# Editing a minibinder against a bacterial DUF3791 protein

The target was a bacterial DUF3791 domain-containing protein, possibly a single domain of it.

Target sequence: METNKTILQMKYGRIVKAFAKEAGISLDEALDKFYNSNTFILMDEGIADMQAMSDIYLTDELLIEYGYKKQPGTEKTVA

Starting binder, 79 residues: SEAIEDFLDDIEIFLRMLFYRKKNGKTHKDMPDVNDPEAIVNMFVAVYIDENPDEDLDVDEIKAKAKKKVEDELAELEQ

Modelled complex:
């Protein structure tokens, strides 16, 4: 078991815990949403150093992706 | 204390994520293997000590709590 893999897995755990708490959903639902999220894909693939972002930032990305939190500026944006 | 409770919660989530991957066929490349529970305990204890350097820690108590948490969660998740 590699220390770097462990630290990253622990980071993911903190993010899922925070996501479940803030979304008001079960841990099982949060885990399912996390692993099917675009946020996870970006972290797992290392795109734009996404896995290096803060726990708070990544938790917010999950909340925004699933509609639990509004994107900054989206209330003014018409698509 | 709050630190120890967060630590135990982190262990729970870590194990749930490993079993979610196994149960649902989801993979991410940095996931450690669940097959060595003693290594998981030692890993979390080491991280806890490292994250609490200014504390007078009862390492034996922390390890015992981590071991019990890992054993309890594995028993629940393997059902």
């Amino acid at each position: 078991m590699e220390t770097n893999k462990t630290i990253l897995q622990m980071k993911y755990g903190r993010i899922v815990k925070a996501f479940a708490k803030e979304a008001g959903i079960s841990l099982d639902e949060a885990l399912d949403k996390f692993y099917n999220s675009n946020t996870f894909i970006l972290m797992d693939e290392g795109i734009a150093d996404m896995q290096a972002m803060s726990d708070i930032y990544l938790t917010d990305e999950l909340l925004i992706e699933y509609g639990y939190k509004k994107q900054p500026g989206t209330e003014k944006t018409v698509a | 204390s709050e630190a120890i409770e967060d630590f135990l919660d982190d262990i729970e989530i870590f194990l749930r994520m490993l079993f979610y991957r196994k149960k649902n066929g989801k993979t991410h490349k940095d996931m450690p293997d669940v097959n060595d529970p003693e290594a998981i305990v030692n890993m979390f204890v080491a991280v806890y000590i490292d994250e609490n350097p200014d504390e007078d820690l009862d390492v034996d108590e922390i390890k015992a709590k981590a071991k019990k948490k890992v054993e309890d969660e594995l028993a629940e998740l393997e059902q």

All structures and changes in binding were computed, not measured.

The binder's first helix lay along the target, with Asp6 and Asp10 forming salt bridges to target Lys17. Binder Ile13, Met17 and Tyr20 covered a patch including target Gly13, Leu27, Leu31 and Tyr35. The following loop reached target Gln9, Phe40 and Asp44, and the second helix rested against target Met10. This design was the first reference, and only an improvement replaced a reference.

## 1. Positions 9, 32, 40 and 43

Asp9 to Lys, Pro32 to Ala, Ile40 to Phe and Met43 to Tyr left computed binding about level. Binder positions 9 and 32 lost their contacts, while Tyr43 met target Ile7 and Met10 and the new phenylalanine grazed target Thr6. Gains and losses may have cancelled.

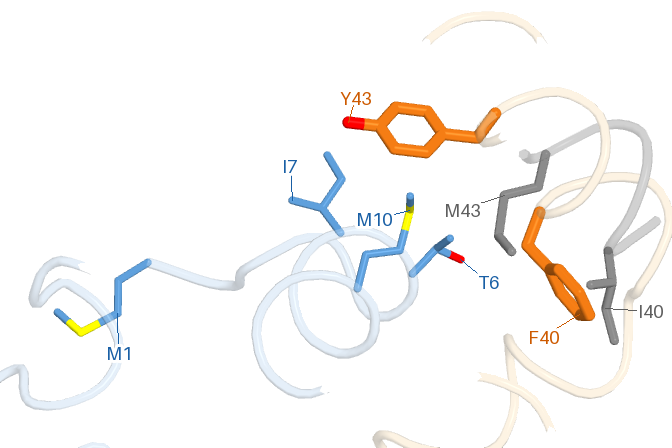
Met43 to Tyr and Ile40 to Phe, with old side chains gray, new ones orange, and target Met1, Thr6, Ile7 and Met10 blue. These views use one predicted model apiece and draw its polar contacts as dashes; the description keeps to bonds found in a majority of the models.

## 2. Positions 14, 20 and 32

With Phe14 to Lys, Tyr20 to Arg and Pro32 to Ser, computed binding went down sharply. The variant could not be placed reliably. The two rings had covered target Gln9, Leu31 and Tyr35, a surface probably ill suited to charged replacements.

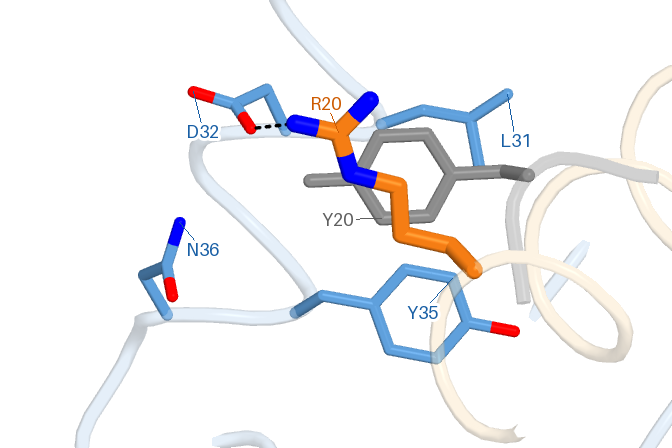
Tyr20 to Arg beside target Leu31, Asp32 and Tyr35.

## 3. Position 13

Ile13 to Phe alone sent computed binding far down. Isoleucine had fitted against target Gly13, Lys17 and Leu27. No dependable pose emerged, but a rigid ring was plausibly too bulky where the helices approached closely.

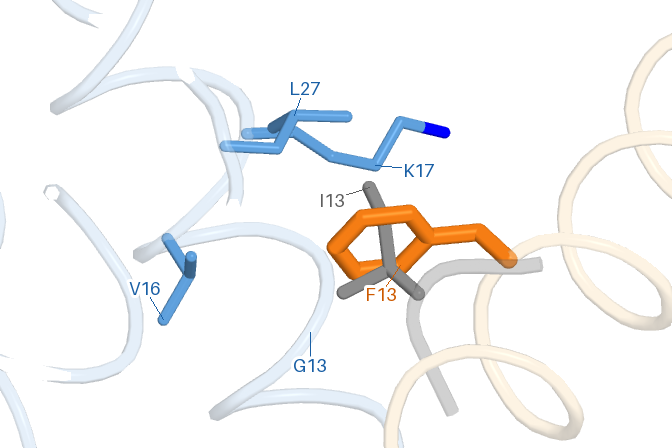
Ile13 to Phe among target Gly13, Val16, Lys17 and Leu27.

## 4. Positions 14, 17 and 30

Phe14 to Ile, Met17 to Ala and Asp30 to Asn brought computed binding down and left the pose uncertain. Alanine probably could not fill methionine's space among target Tyr12, Gly13, Leu31 and Tyr35, although that edit was not isolated.

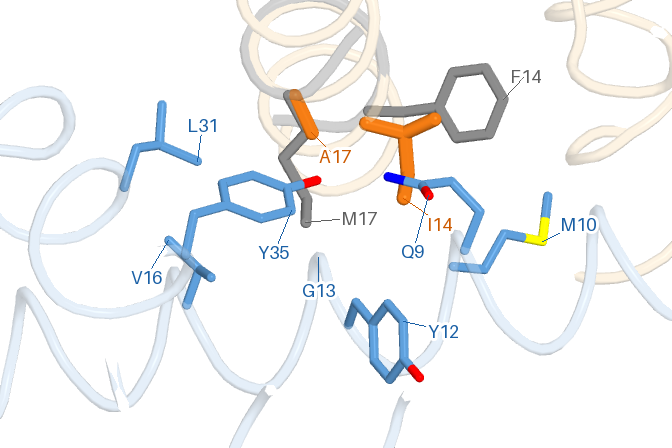
Met17 to Ala and Phe14 to Ile, overlaid on the reference pose, near target Gln9, Tyr12 and Tyr35.

## 5. Positions 20 and 27

After Tyr20 to Leu and Thr27 to Val, computed binding hardly moved. Leucine still covered target Leu31 and Tyr35 but lost the hydrogen bond to target Asp32. New contacts, including binder Arg21 against target Phe40, may have compensated.

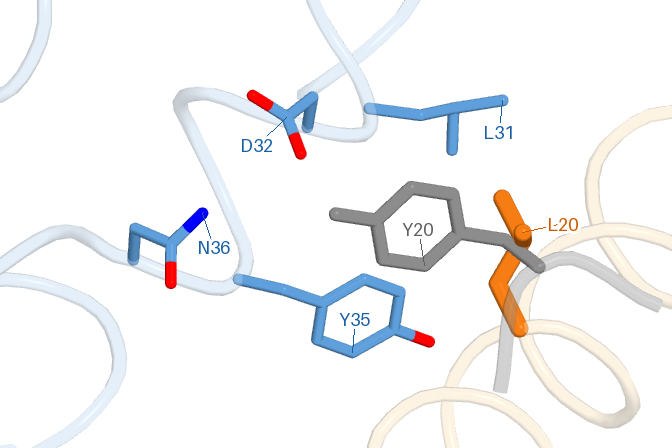
Tyr20 to Leu beside target Leu31, Asp32 and Tyr35.

## 6. Positions 29 and 44

Lys29 to Phe and Phe44 to Tyr made little difference to computed binding. The new loop ring reached target Gln9, Tyr12 and Phe40 as well as Asp44, and binder Tyr44 stayed on target Met10. The contacts did not explain why broader coverage brought no gain.

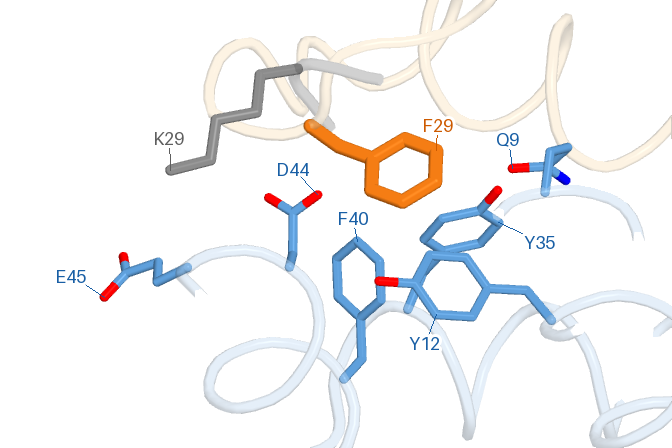
Lys29 to Phe near target Gln9, Tyr12, Phe40 and Asp44.

## 7. Position 30

Computed binding held steady with Asp30 to Val. This loop position lost its contact with target Lys5, which apparently contributed little.

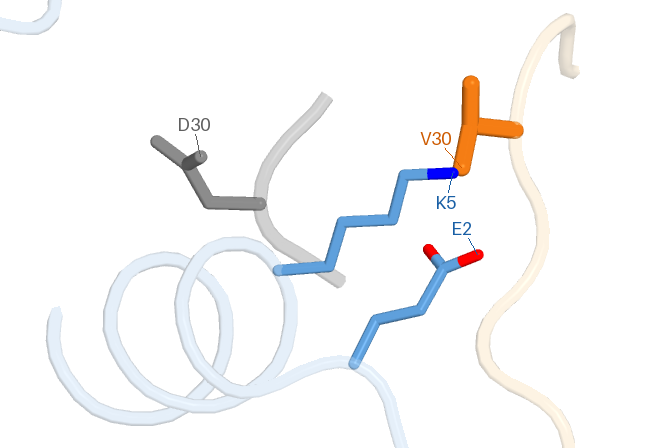
Asp30 to Val near target Glu2 and Lys5, with the old binder overlaid on the new pose.

## 8. Position 28

His28 to Asp left computed binding essentially unchanged. Histidine had leaned from the loop onto target Phe40, whereas aspartate found no lasting partner, so the ring contact seemed dispensable.

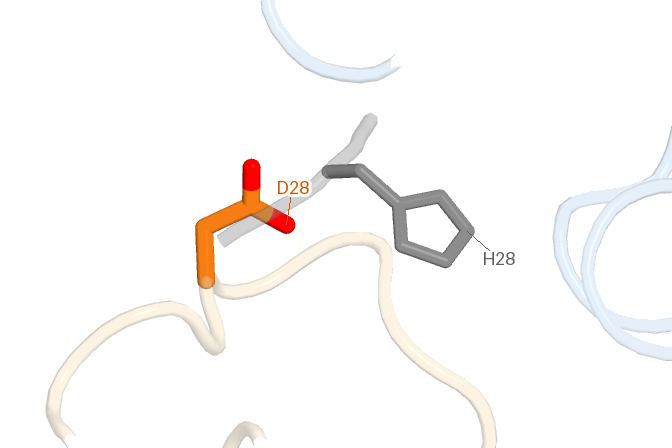
His28 to Asp, with the old binder overlaid on the new pose.

## 9. Position 21

With Arg21 to Lys, computed binding went up, and this variant became the reference. Neither side chain consistently reached the target from the first helix. Binder Pro32 gained a contact with target Lys5, but the cause of the improvement remained unclear.

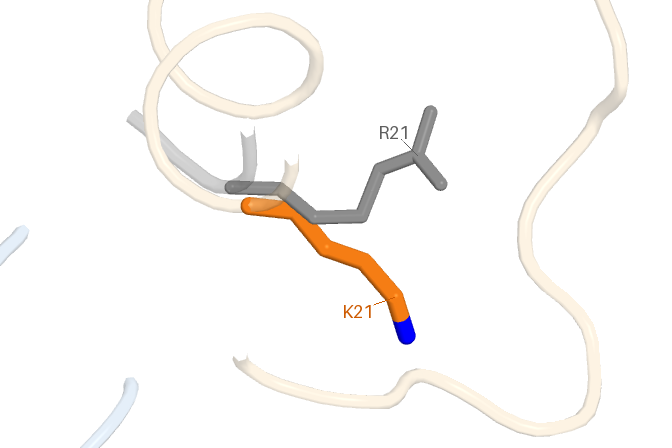
Arg21 to Lys on the binder.

## 10. Positions 6, 9, 10 and 27

Asp6 to Ser, Asp9 to Tyr, Asp10 to Phe and Thr27 to Ser took computed binding down. Binder Phe10 lay against target Met10, Gly13 and Arg14, and binder Ser6 hydrogen-bonded to target Lys17. The salt bridges to that lysine were gone, however, suggesting that this basic patch preferred an acidic partner.

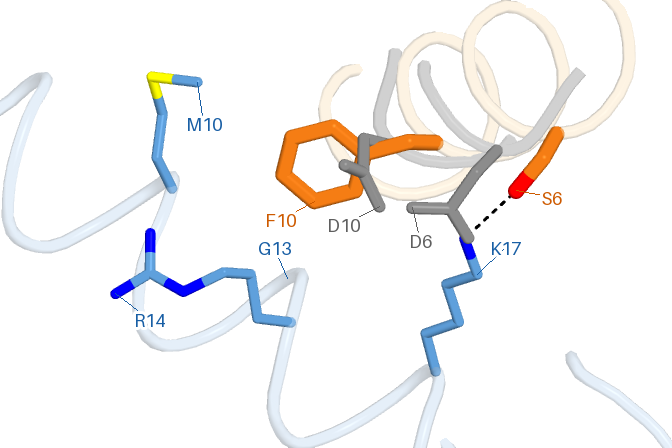
Asp10 to Phe and Asp6 to Ser facing target Met10, Gly13, Arg14 and Lys17.

## 11. Positions 6, 14, 29 and 30

This variant combined Asp6 to Glu, Phe14 to Trp, Lys29 to Val and Asp30 to Glu, and computed binding went down. Tryptophan retained target Gln9 but lost Thr6 and Met10. Binder positions 6 and 29 also gave up salt bridges to target Lys17 and Glu45, respectively. Any of these losses could have mattered.

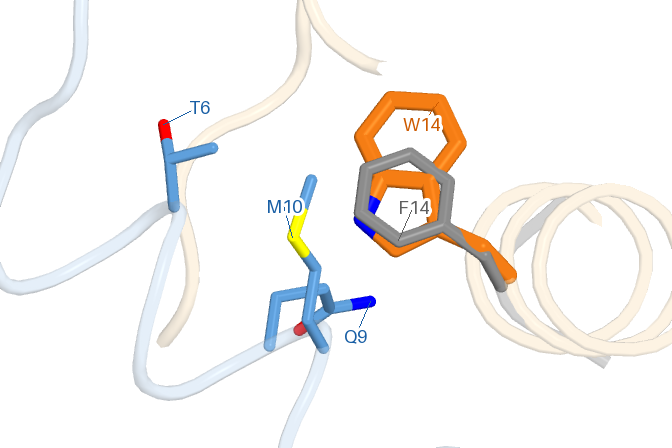
Phe14 to Trp beside target Thr6, Gln9 and Met10.

## 12. Positions 13, 28 and 30

Ile13 to Met, His28 to Asp and Asp30 to Asn moved computed binding up, and all three were carried forward. Methionine lay across target Gly13, Val16, Lys17 and Leu27, perhaps bending where phenylalanine could not. Binder Asn30 hydrogen-bonded to target Gln9 and Asp44. Binder Asp28 also bonded to that glutamine, despite sitting near the like charge of target Asp44. It had been neutral alone, so the gain probably came from the other edits or the combination.

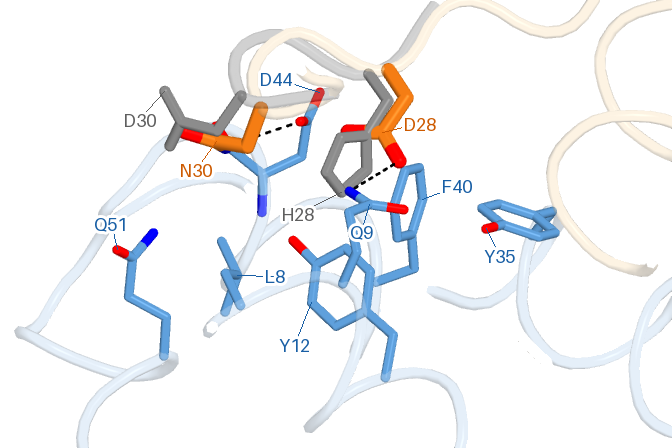
His28 to Asp and Asp30 to Asn near target Leu8, Gln9, Phe40 and Asp44.

## 13. Positions 21, 30, 43 and 44

After Lys21 to Tyr, Asn30 to Ser, Met43 to Asp and Phe44 to Ser, computed binding fell. Binder Lys21 had by now formed a hydrogen bond to target Gln9, which tyrosine lost. Binder Ser30 no longer bonded to target Asp44, and binder Ser44 only brushed target Met10. Both polar and nonpolar losses probably contributed.

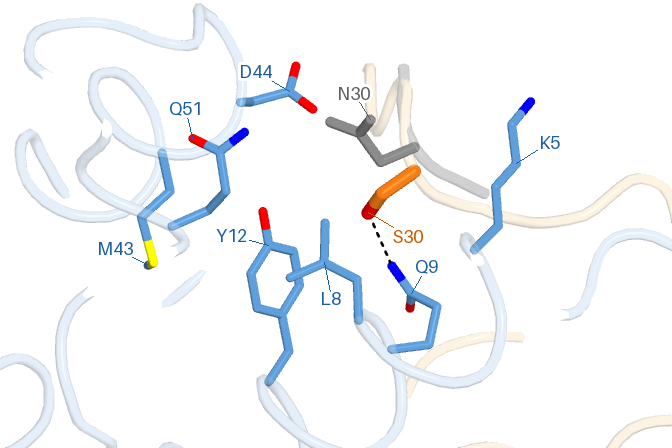
Asn30 to Ser near target Leu8, Gln9 and Asp44.

## 14. Positions 14 and 29

Phe14 to Leu with Lys29 to Met drove computed binding steeply down. Leucine still touched target Gln9, but methionine lost the backbone hydrogen bond to target Asp44 and the salt bridge to target Glu45. The loop may have loosened. Phenylalanine had earlier been tolerated at position 29, though, so removing the ring at 14 may also have mattered.

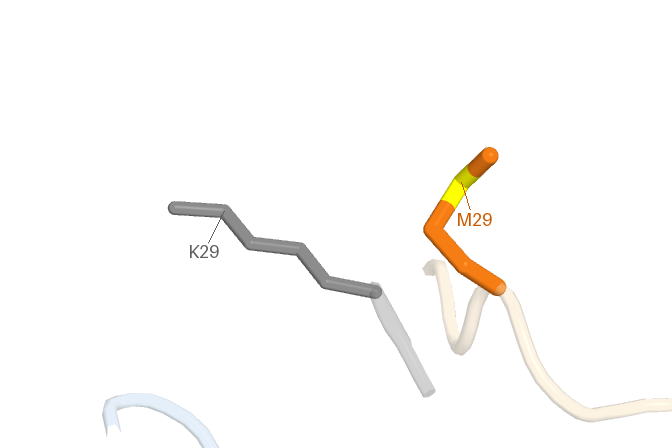
Lys29 to Met, with the old binder overlaid on the new pose.

## 15. Positions 9 and 26

Asp9 to Ser and Lys26 to Val raised computed binding, giving a new reference. Serine replaced a salt bridge to target Lys17 with a hydrogen bond. Valine lost a bond to the backbone of target Tyr35 but stayed against that residue and target Phe40. A compact nonpolar side chain may have suited these rings.

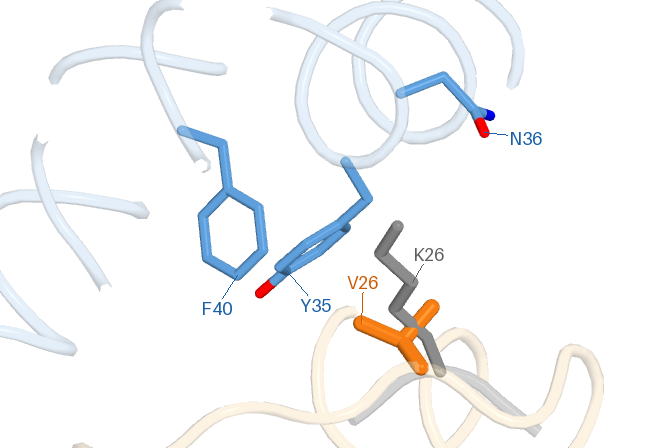
Lys26 to Val beside target Tyr35, Asn36 and Phe40.

## 16. Positions 9, 16, 17 and 40

With Ser9 to Asp, Arg16 to Leu, Met17 to Leu and Ile40 to Leu, computed binding went up, and all four entered the reference. Binder Leu16 gave up a salt bridge to target Asp28 and joined binder Leu17 against target Leu31, plausibly burying it better. Binder Asp10 gained a salt bridge to target Arg14, while binder Leu40 stayed off the interface. No single edit could be credited.

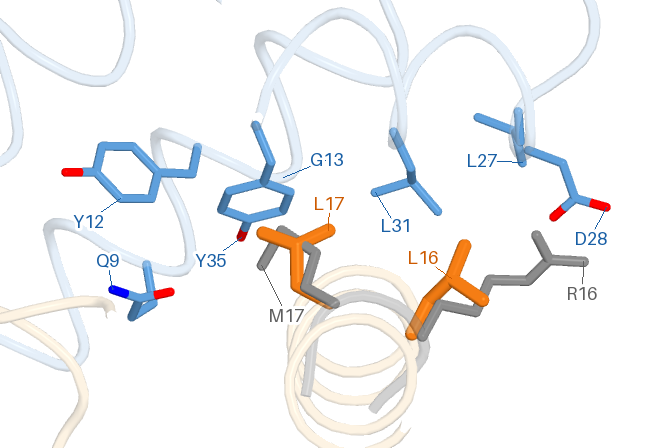
Met17 to Leu and Arg16 to Leu near target Tyr12, Asp28, Leu31 and Tyr35.

## 17. Positions 33 and 47

Asp33 to Pro and Val47 to Ile kept computed binding about the same. Proline touched target Glu2 but, lacking a backbone NH, no longer hydrogen-bonded to it. Isoleucine's added contact with target Thr3 may have offset this.

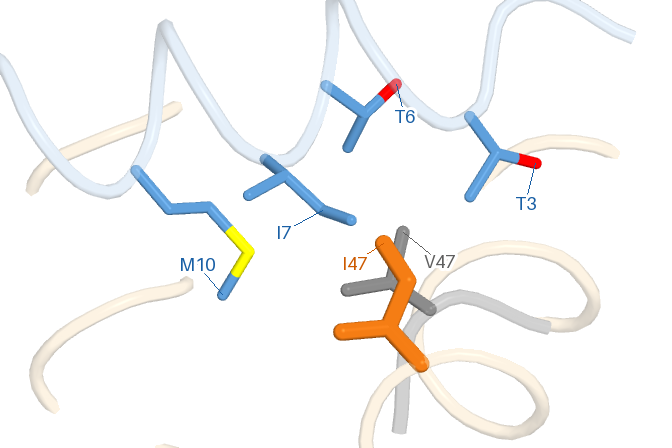
Val47 to Ile beside target Thr3, Thr6 and Ile7.

## 18. Positions 9 and 66

Following Asp9 to Ser and Ala66 to Ile, computed binding stayed level. Serine hydrogen-bonded to target Lys17, and the third-helix isoleucine had no lasting target contact. Position 9 seemed to accept either residue, hinting that valine had mattered more in variant 15.

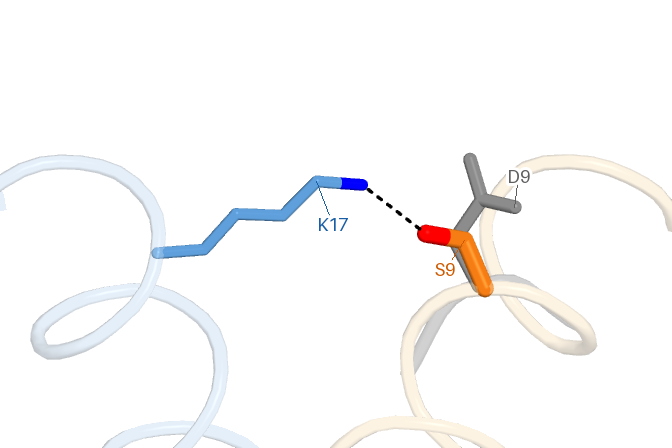
Asp9 to Ser beside target Lys17.

## The best design and what the predictions favored

Variant 16 was best overall, with computed binding far above the start and a confidently predicted interface. It differed from the start by Met13, Leu16, Leu17, Lys21, Val26, Asp28, Asn30 and Leu40.

Final binder: SEAIEDFLDDIEMFLLLLFYKKKNGVTDKNMPDVNDPEALVNMFVAVYIDENPDEDLDVDEIKAKAKKKVEDELAELEQ

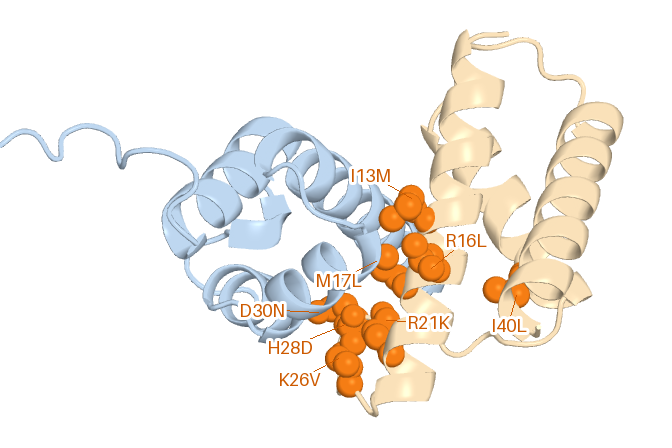
The final complex, with the target pale blue, the binder pale orange and side chains changed from the start as orange spheres.

On the binder's first helix, the predictions favored aliphatic side chains at 13, 16 and 17 over the patch around target Gly13 and Leu31, with tyrosine or leucine at 20. They also favored Phe14, Lys21 and acidic residues facing target Arg14 and Lys17.

In the loop, the preferred combination placed valine at 26 against target Tyr35 and hydrogen-bonding partners at 28 to 30 for target Gln9 and Asp44. On the second helix, largely nonpolar residues at 43, 44 and 47 covered target Thr6, Ile7 and Met10.

The clearest thing to avoid was phenylalanine at 13. Replacing Phe14, shrinking 17 to alanine, stripping the acidic patch or putting small polar residues at 43 and 44 also accompanied lower computed binding, though always alongside other edits.